# Substitutions in an antibody against an Xre/MbcA/ParS-like antitoxin domain

The surface that our antibody covered was a patchwork of helices and loops, with the very end of the target's chain lying among them. That target was an antitoxin Xre/MbcA/ParS-like toxin-binding domain-containing protein from Gammaproteobacteria, and the binder was an Fv, the paired variable domains of a heavy and a light chain. All the structures and effects on binding that you will meet here came from prediction, not from measurements at the bench.

The target's sequence: MIKLPEELKDLSNSYLGESAWNRFVSNLYSCNATTDELCNIGIPKDMAKAIICKVGPVEHSRRWLGTNIPALSNYKPMEILKNYQDGERVIRAVLMRMP

The starting antibody: VH: EVQLVQSGAEVKKPGASVKVSCKASGYTFTDFFIYWVRQAPGQGLEWIGEIFPGAGKANFNEKFKSRATLTVDTSTSTAYLELSSLRSEDTAVYYCARMDRTSYWGQGTLVTVSS VL: DIQMTQSPSSLSASVGDRVTITCKASQNIFSLLAWFQQKPGKAPKGLIYSASNLESGVPSRFSGSGSGTDFTLTISSLQPEDFATYYCQQYIDLPWTFGQGTKVEIK

Co-folded model of the target and the binder:
């Protein structure tokens, strides 16, 4: 795992913690979309649920994971999850703050 | 039943501050963000910021970041927006909301800023 | 900031009409879009999240579609209680921004 890019450190520091994350995931209602396709590419099950509930159906979620996102300083979400220390904190923080 | 109940209307002079309260009931206050949105007379909606009561951490629209403070009191399940250095263009109805799969909005608080 | 542009700004329609409102984002927001209804003197009410998912309790005559930059809210058969102003909102990036609104008036 490579050190987190400087551009992403503010997002990482805004992460609300594991207890808050677990409550956030448990309050995700009725997103019964299959998480299997995201889990098959290495996304943890709890995060896969959150991505599908917030970003949209599996097709849209896969596209989001593979696209440079301005809110992530033009990094790809999948790149952040796979390559960087604290990448999971960054993605969790972005998902939790979305209305 | 989820409810958000806001404090009453305020009349302020330019340069003053206002603090609007938003009391939540009917759900676990610490589990959801509270969002703050305002609407100037005859205008659209503008997001001010949001706070997570479980951690007391906030995110802001940069437009308001220097003048807005978001706080919570978890013992009373109440969120607060304080806006300082008020100007006439801050005249608006201020709303709190819990926005997730189902959104719940406070009734709004009219803040009037006039000289 | 991501600009959200609604069309039309206002429209007049009769009960029973099919009404279509569009919302265009200045950049790709995927499906990260919500729709709200607001009646005069009242708080907004959520209708749709994730572009196409109805909030609980929203009548089935409301539907949303679109992804990327172009989104549509449709009311299949307008009812008297549907005369209101409608707003779209993006939530891909801060600040969360709204469209300017579309007022639906009785003809």

Residues were numbered sequentially along each chain, with no special antibody scheme. A script chose the substitutions, and each trial was compared with the parent, meaning the best design up to that point. Try making your own call as each one comes up.

## Trial 1: heavy-chain Y35K and light-chain D93S

We began with heavy-chain Y35K and light-chain D93S. The tyrosine had hydrogen-bonded to the backbone of target R97 and rested against P99, while the aspartate had touched target A71 and formed a salt bridge with R97. The variant ranked far worse, with no reliable placement on the target. Removing an acid and adding a base near an arginine may have been unfavorable, though the two effects could not be separated.

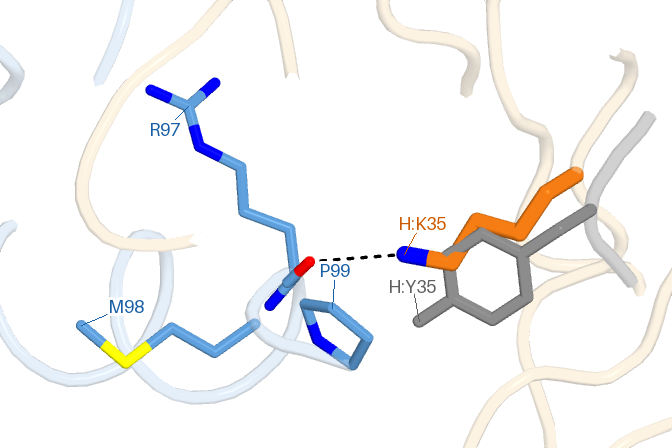
Heavy-chain Y35K beside target R97, M98 and P99, with the old side chain gray, the new one orange and the target's residues blue. Throughout, dashed lines are the polar contacts of just the one model drawn; a bond that most other predictions lack is treated as absent in the text.

## Trial 2: heavy-chain F33E and light-chain S50N

Next came heavy-chain F33E, at a ring lying against target L16, M96 and R97, and light-chain S50N, at a serine that only grazed target C53 and K54. The modelled interface deteriorated sharply, leaving the binding position uncertain. I suspected the loss of the ring, since glutamate offered little to leucine and methionine.

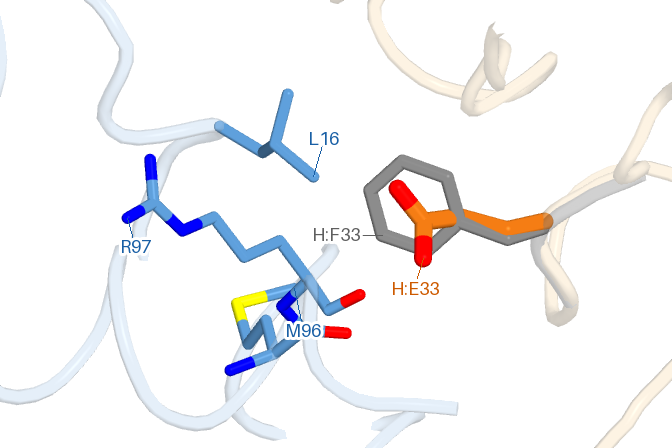
Heavy-chain F33E, overlaid on the parent's pose, with target L16, M96 and R97.

## Trial 3: heavy-chain D100G

Heavy-chain D100G changed a CDR-H3 aspartate that had no consistent contact with the target. This design ranked far worse and could not be docked with confidence. The contacts did not explain that, although glycine may have loosened the loop.

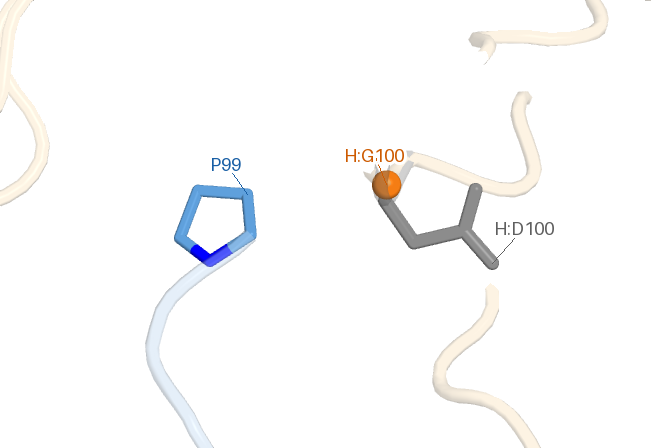
Heavy-chain D100G near target P99.

## Trial 4: heavy-chain F52M and light-chain Y91E

Heavy-chain F52M and light-chain Y91E replaced two aromatics. The first had covered target L16 and A20, and the second target M98 and P99. A much weaker binder was expected, and no dependable arrangement emerged. Both rings had met nonpolar side chains, which a flexible methionine or a charged glutamate might cover less well.

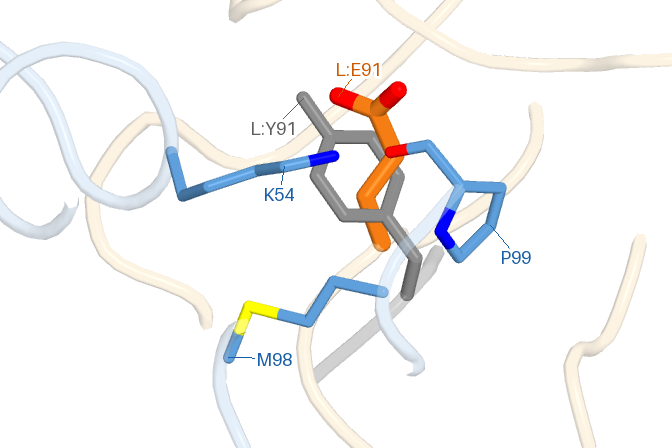
Light-chain Y91E, overlaid on the parent's pose, with target K54, M98 and P99.

## Trial 5: light-chain L32Y/W96L

In light-chain L32Y/W96L, the leucine had sat against target V55 and M98, and the tryptophan against target R97 and P99. The pair ranked far worse, and its position on the target was unresolved. Tyrosine may have crowded one spot, or leucine may have left a gap at the other.

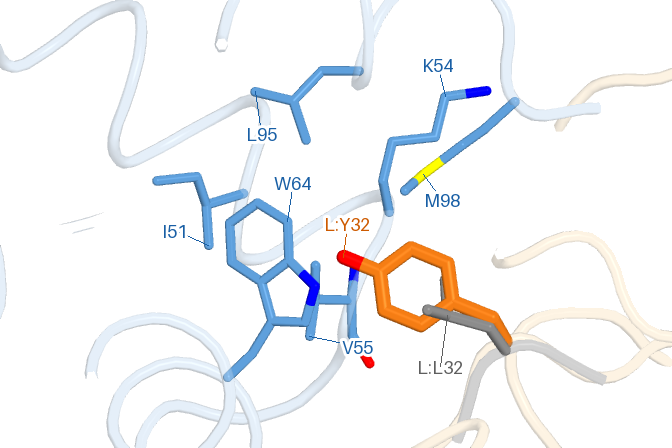
Light-chain L32Y, overlaid on the parent's pose, with target residues including V55, W64 and M98.

## Trial 6: light-chain F30Y/L32V

Light-chain F30Y/L32V lay entirely within CDR-L1. F30 had nestled among target R63, W64, T67 and I69, with L32 next to target V55 and M98. The modelled interface deteriorated badly, and no trustworthy complex came out. These were chemically modest changes, so perhaps the fit left little tolerance for an added hydroxyl or a shorter side chain.

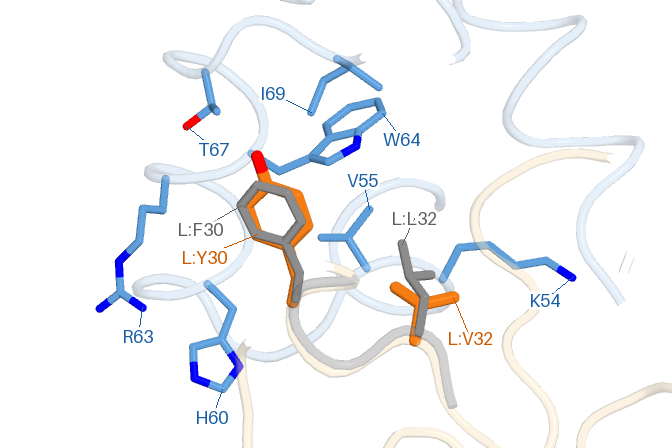
Light-chain F30Y/L32V, overlaid on the parent's pose, with target residues including V55, R63, W64 and I69.

## Trial 7: heavy-chain F33M and light-chain W96N

Heavy-chain F33M and light-chain W96N altered rings that both touched target R97, with F33 also reaching L16 and M96, and W96 reaching P99. The result was expected to be a far weaker binder, its placement in doubt. Methionine kept the nonpolar character, so flat aromatic shape may have mattered, but the asparagine could equally have been responsible.

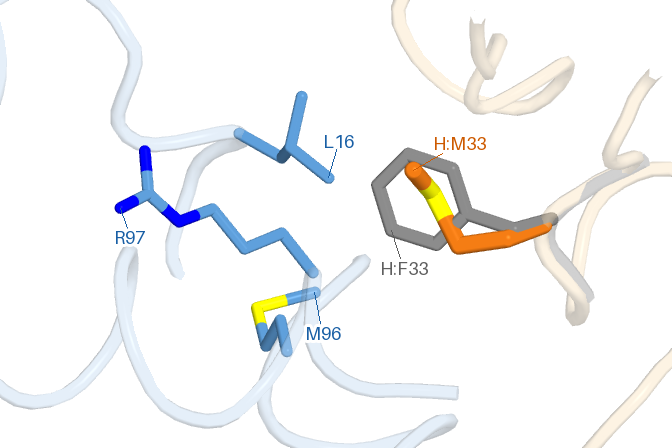
Heavy-chain F33M, overlaid on the parent's pose, with target L16, M96 and R97.

## Trial 8: light-chain D93F

Light-chain D93F came alone, replacing the aspartate that touched target A71 and paired with R97. It ranked far worse, without a credible docking. Like serine in the first trial, phenylalanine could not form the salt bridge, which suggested that the negative charge mattered here.

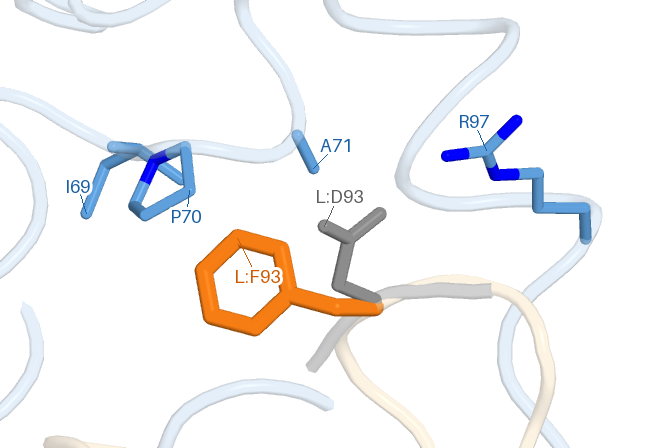
Light-chain D93F, overlaid on the parent's pose, with target I69, P70, A71 and R97.

## Trial 9: heavy-chain Y35W/A55V

Heavy-chain Y35W/A55V enlarged two side chains. The tyrosine had contacted target P99 and the backbone of R97, while the alanine just brushed target L16. The modelled interface improved, and this design became the parent.

W35 kept the contact with P99 but gave up the hydrogen bond, and V55 settled against L16. Elsewhere, heavy-chain D100 gained a salt bridge with target K54, while heavy-chain M99 and light-chain W96 lost touch with target P99. Fuller nonpolar packing plausibly helped, though neither substitution could be credited alone.

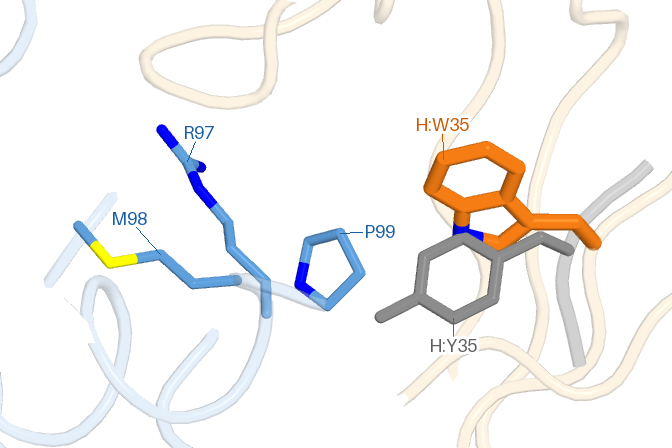
Heavy-chain Y35W beside target R97, M98 and P99.

## Trial 10: heavy-chain D100G

Heavy-chain D100G returned, now in a parent whose aspartate paired with target K54. The variant ranked worse. Glycine only skimmed target P99, although heavy-chain M99 regained its contact there. Losing the salt bridge may have contributed, but glycine had also done poorly before that bridge existed, so loop flexibility remained a possible common cause.

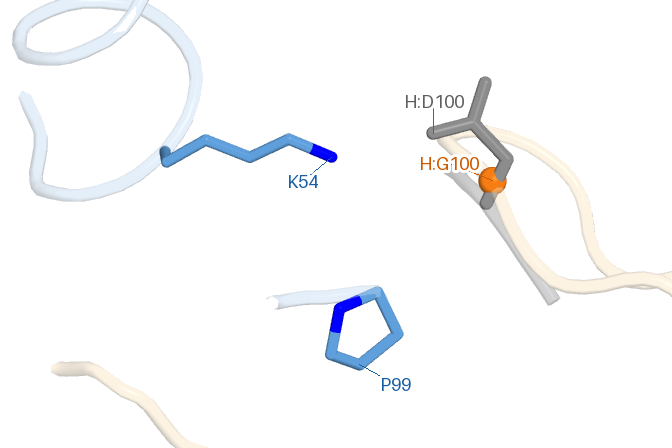
Heavy-chain D100G with target K54 and P99.

## Trial 11: heavy-chain F33Q and light-chain Y91R

We then had heavy-chain F33Q and light-chain Y91R. In this parent, F33 lay against target L16 and R97, and Y91 against target M98 and P99. The modelled interface deteriorated severely, and the antibody found no convincing seat. Polar groups had replaced rings on largely nonpolar surfaces, and the arginine may also have been repelled by nearby target K54.

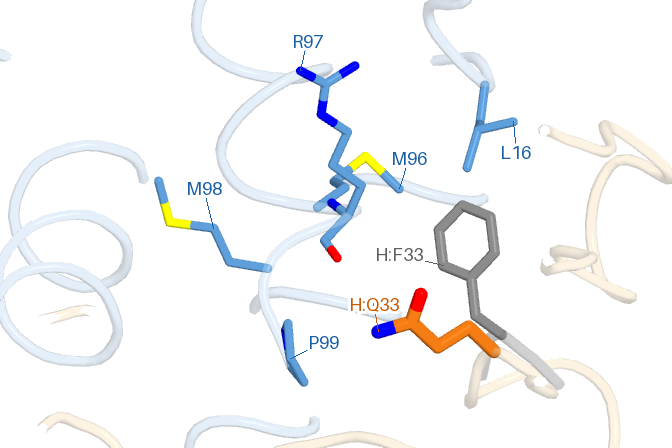
Heavy-chain F33Q, overlaid on the parent's pose, with target residues including L16, M96 and R97.

## Trial 12: light-chain L32R/L94E

Light-chain L32R/L94E put charges in place of leucines that had touched target M98 and R97, respectively. We were left expecting a much weaker binder, with no secure orientation. Glutamate near an arginine might sound attractive, but any benefit was presumably outweighed by lost packing or by the charge at light-chain position 32.

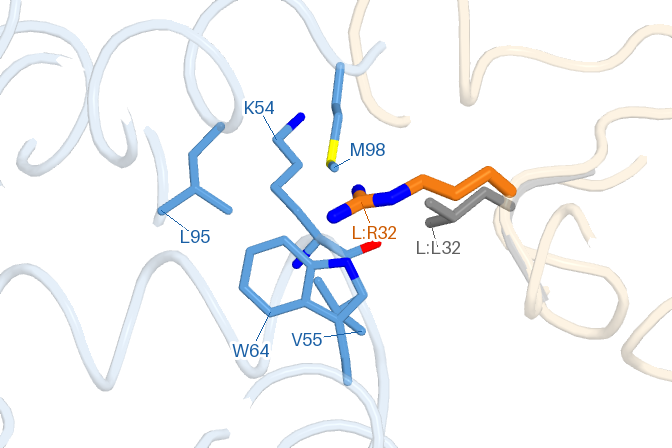
Light-chain L32R, overlaid on the parent's pose, with target residues including K54, V55 and M98.

## Trial 13: light-chain S31I

Light-chain S31I changed a serine that had hydrogen-bonded to target H60 at the start but now only grazed H60 and V55. This one ranked better and was carried forward. Isoleucine made proper contact with both residues, and heavy-chain M99 again met target P99. The larger nonpolar side chain probably filled space that serine had left open.

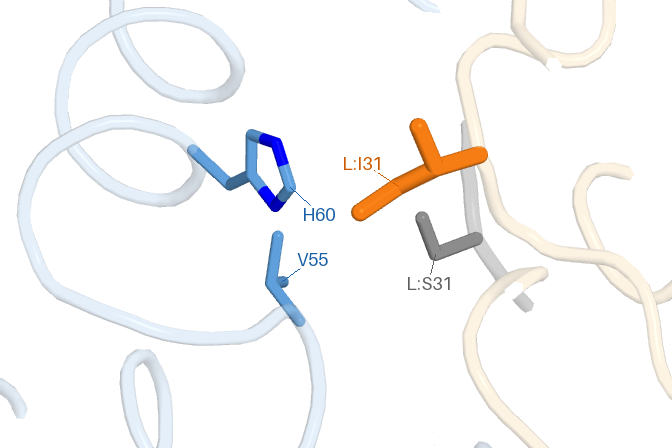
Light-chain S31I with target V55 and H60.

## Trial 14: heavy-chain D100N and light-chain L32I

Heavy-chain D100N changed the salt-bridge partner of target K54, and light-chain L32I changed a leucine next to target M98. The ranking was essentially unchanged, so the parent stayed.

Asparagine hydrogen-bonded to K54, and isoleucine still touched M98. Heavy-chain R101 gained a hydrogen bond to the backbone of target C53, while heavy-chain K57 lost its bond to the backbone of target Y15 and light-chain I31 slipped off target V55. Gains and losses may have cancelled, and the charge at heavy-chain position 100 seemed dispensable.

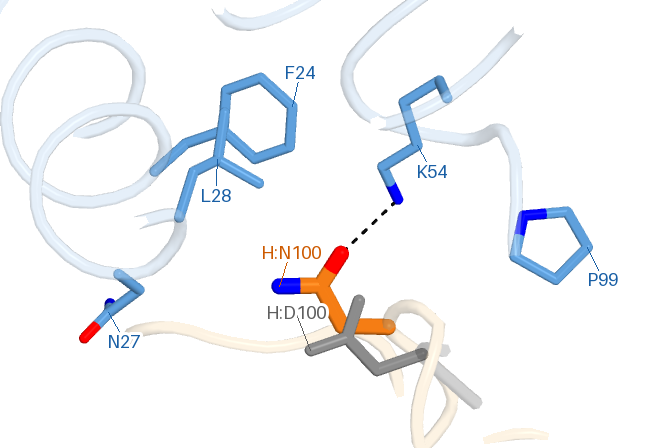
Heavy-chain D100N with target residues including N27, K54 and P99.

## Trial 15: heavy-chain F52Y/T102K

Heavy-chain F52Y/T102K altered the ring over target L16 and A20, along with a threonine that had no regular target contact. This variant was expected to be a stronger binder, and it took over as the parent. Tyrosine covered the same residues, lysine made no lasting contact, and heavy-chain M99 drew away from target P99. The contacts did not account for the gain or show which substitution supplied it.

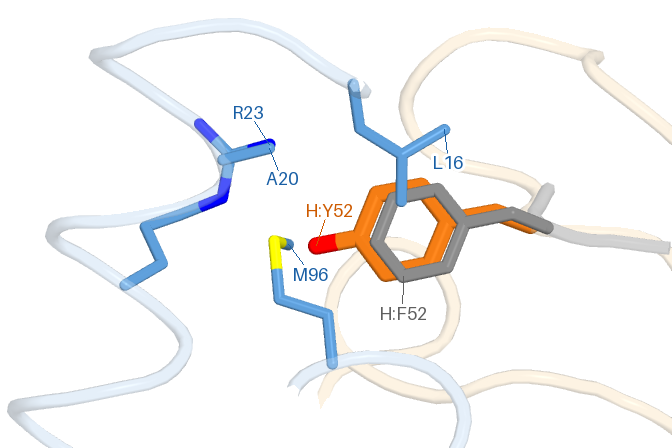
Heavy-chain F52Y with target L16, A20, R23 and M96.

## Trial 16: heavy-chain Y52E and light-chain W96Q

Heavy-chain Y52E and light-chain W96Q exchanged the tyrosine over target L16 and A20 and the tryptophan against target R97. The design ranked far worse, and its binding mode could not be pinned down. Neither flexible, polar replacement was likely to reproduce the broad face of a ring.

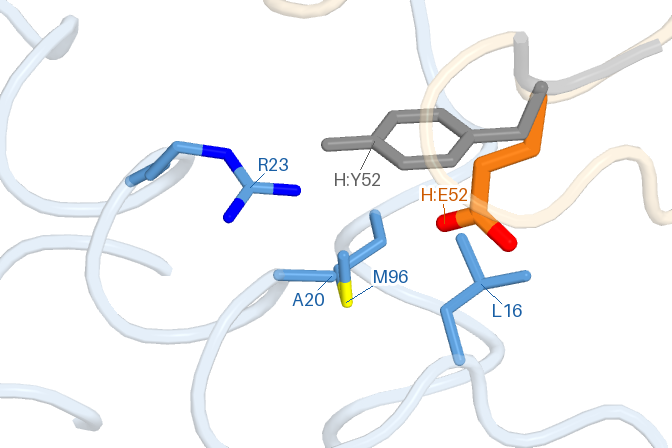
Heavy-chain Y52E, overlaid on the parent's pose, with target L16, A20, R23 and M96.

## Trial 17: heavy-chain Y52S and light-chain Y91V

Heavy-chain Y52S and light-chain Y91V shrank the side chains facing target L16 and A20 and target M98 and P99, respectively. The modelled interface deteriorated greatly, and no placement could be trusted. No charge had been added, so lost aromatic surface at either site was the simpler inference.

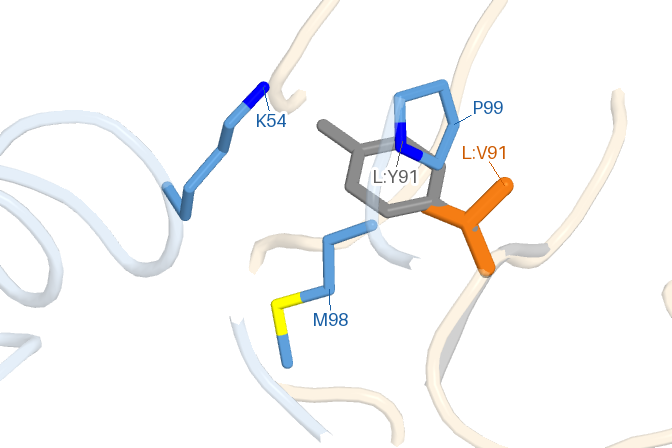
Light-chain Y91V, overlaid on the parent's pose, with target K54, M98 and P99.

## Trial 18: heavy-chain D31F

Heavy-chain D31F replaced an aspartate that lay against target R23, formed a salt bridge with it and hydrogen-bonded to target N27. A weaker binder was expected. Phenylalanine still leaned on R23 but made neither polar interaction, and heavy-chain F33 lost contact with target M96. Packing alone apparently could not replace the acid.

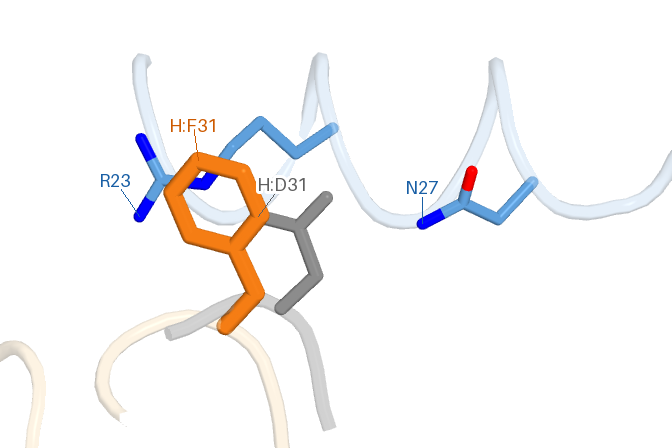
Heavy-chain D31F with target R23 and N27.

## The final design and what the target wanted

The best design came from trial 15 and carried heavy-chain Y35W/F52Y/A55V/T102K and light-chain S31I. It ranked far better than the start, with a confidently predicted interface.

Its sequence: VH: EVQLVQSGAEVKKPGASVKVSCKASGYTFTDFFIWWVRQAPGQGLEWIGEIYPGVGKANFNEKFKSRATLTVDTSTSTAYLELSSLRSEDTAVYYCARMDRKSYWGQGTLVTVSS VL: DIQMTQSPSSLSASVGDRVTITCKASQNIFILLAWFQQKPGKAPKGLIYSASNLESGVPSRFSGSGSGTDFTLTISSLQPEDFATYYCQQYIDLPWTFGQGTKVEIK

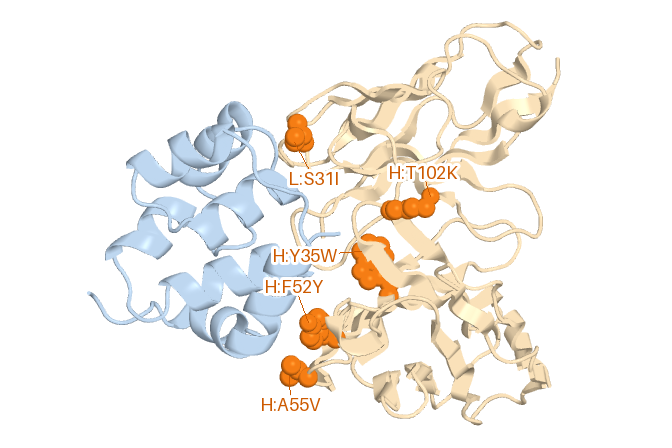
The whole final complex, with the target pale blue, the binder pale orange and side chains that differ from the start as orange spheres.

So what should you take away? The predictions favored an aromatic cradle around the target's tail, M96 to P99, built from heavy-chain F33 and W35 and light-chain Y91 and W96. They also favored rings at heavy-chain 52, over target L16 and A20, and at light-chain 30, beside target W64. Most of this evidence came from paired substitutions, so each ring's share remained uncertain.

Around that core, the predictions favored branched nonpolar side chains: light-chain I31 against target V55 and H60, leucine or isoleucine at light-chain 32 against target M98, and possibly heavy-chain V55 against target L16. They favored acids opposite the arginines, with light-chain D93 at target R97 and heavy-chain D31 at target R23. Opposite target K54, either aspartate or asparagine appeared to serve at heavy-chain 100.

What the predictions argued for avoiding was glycine at that position, the loss of either arginine's acidic partner, and smaller or charged side chains in place of the interface rings.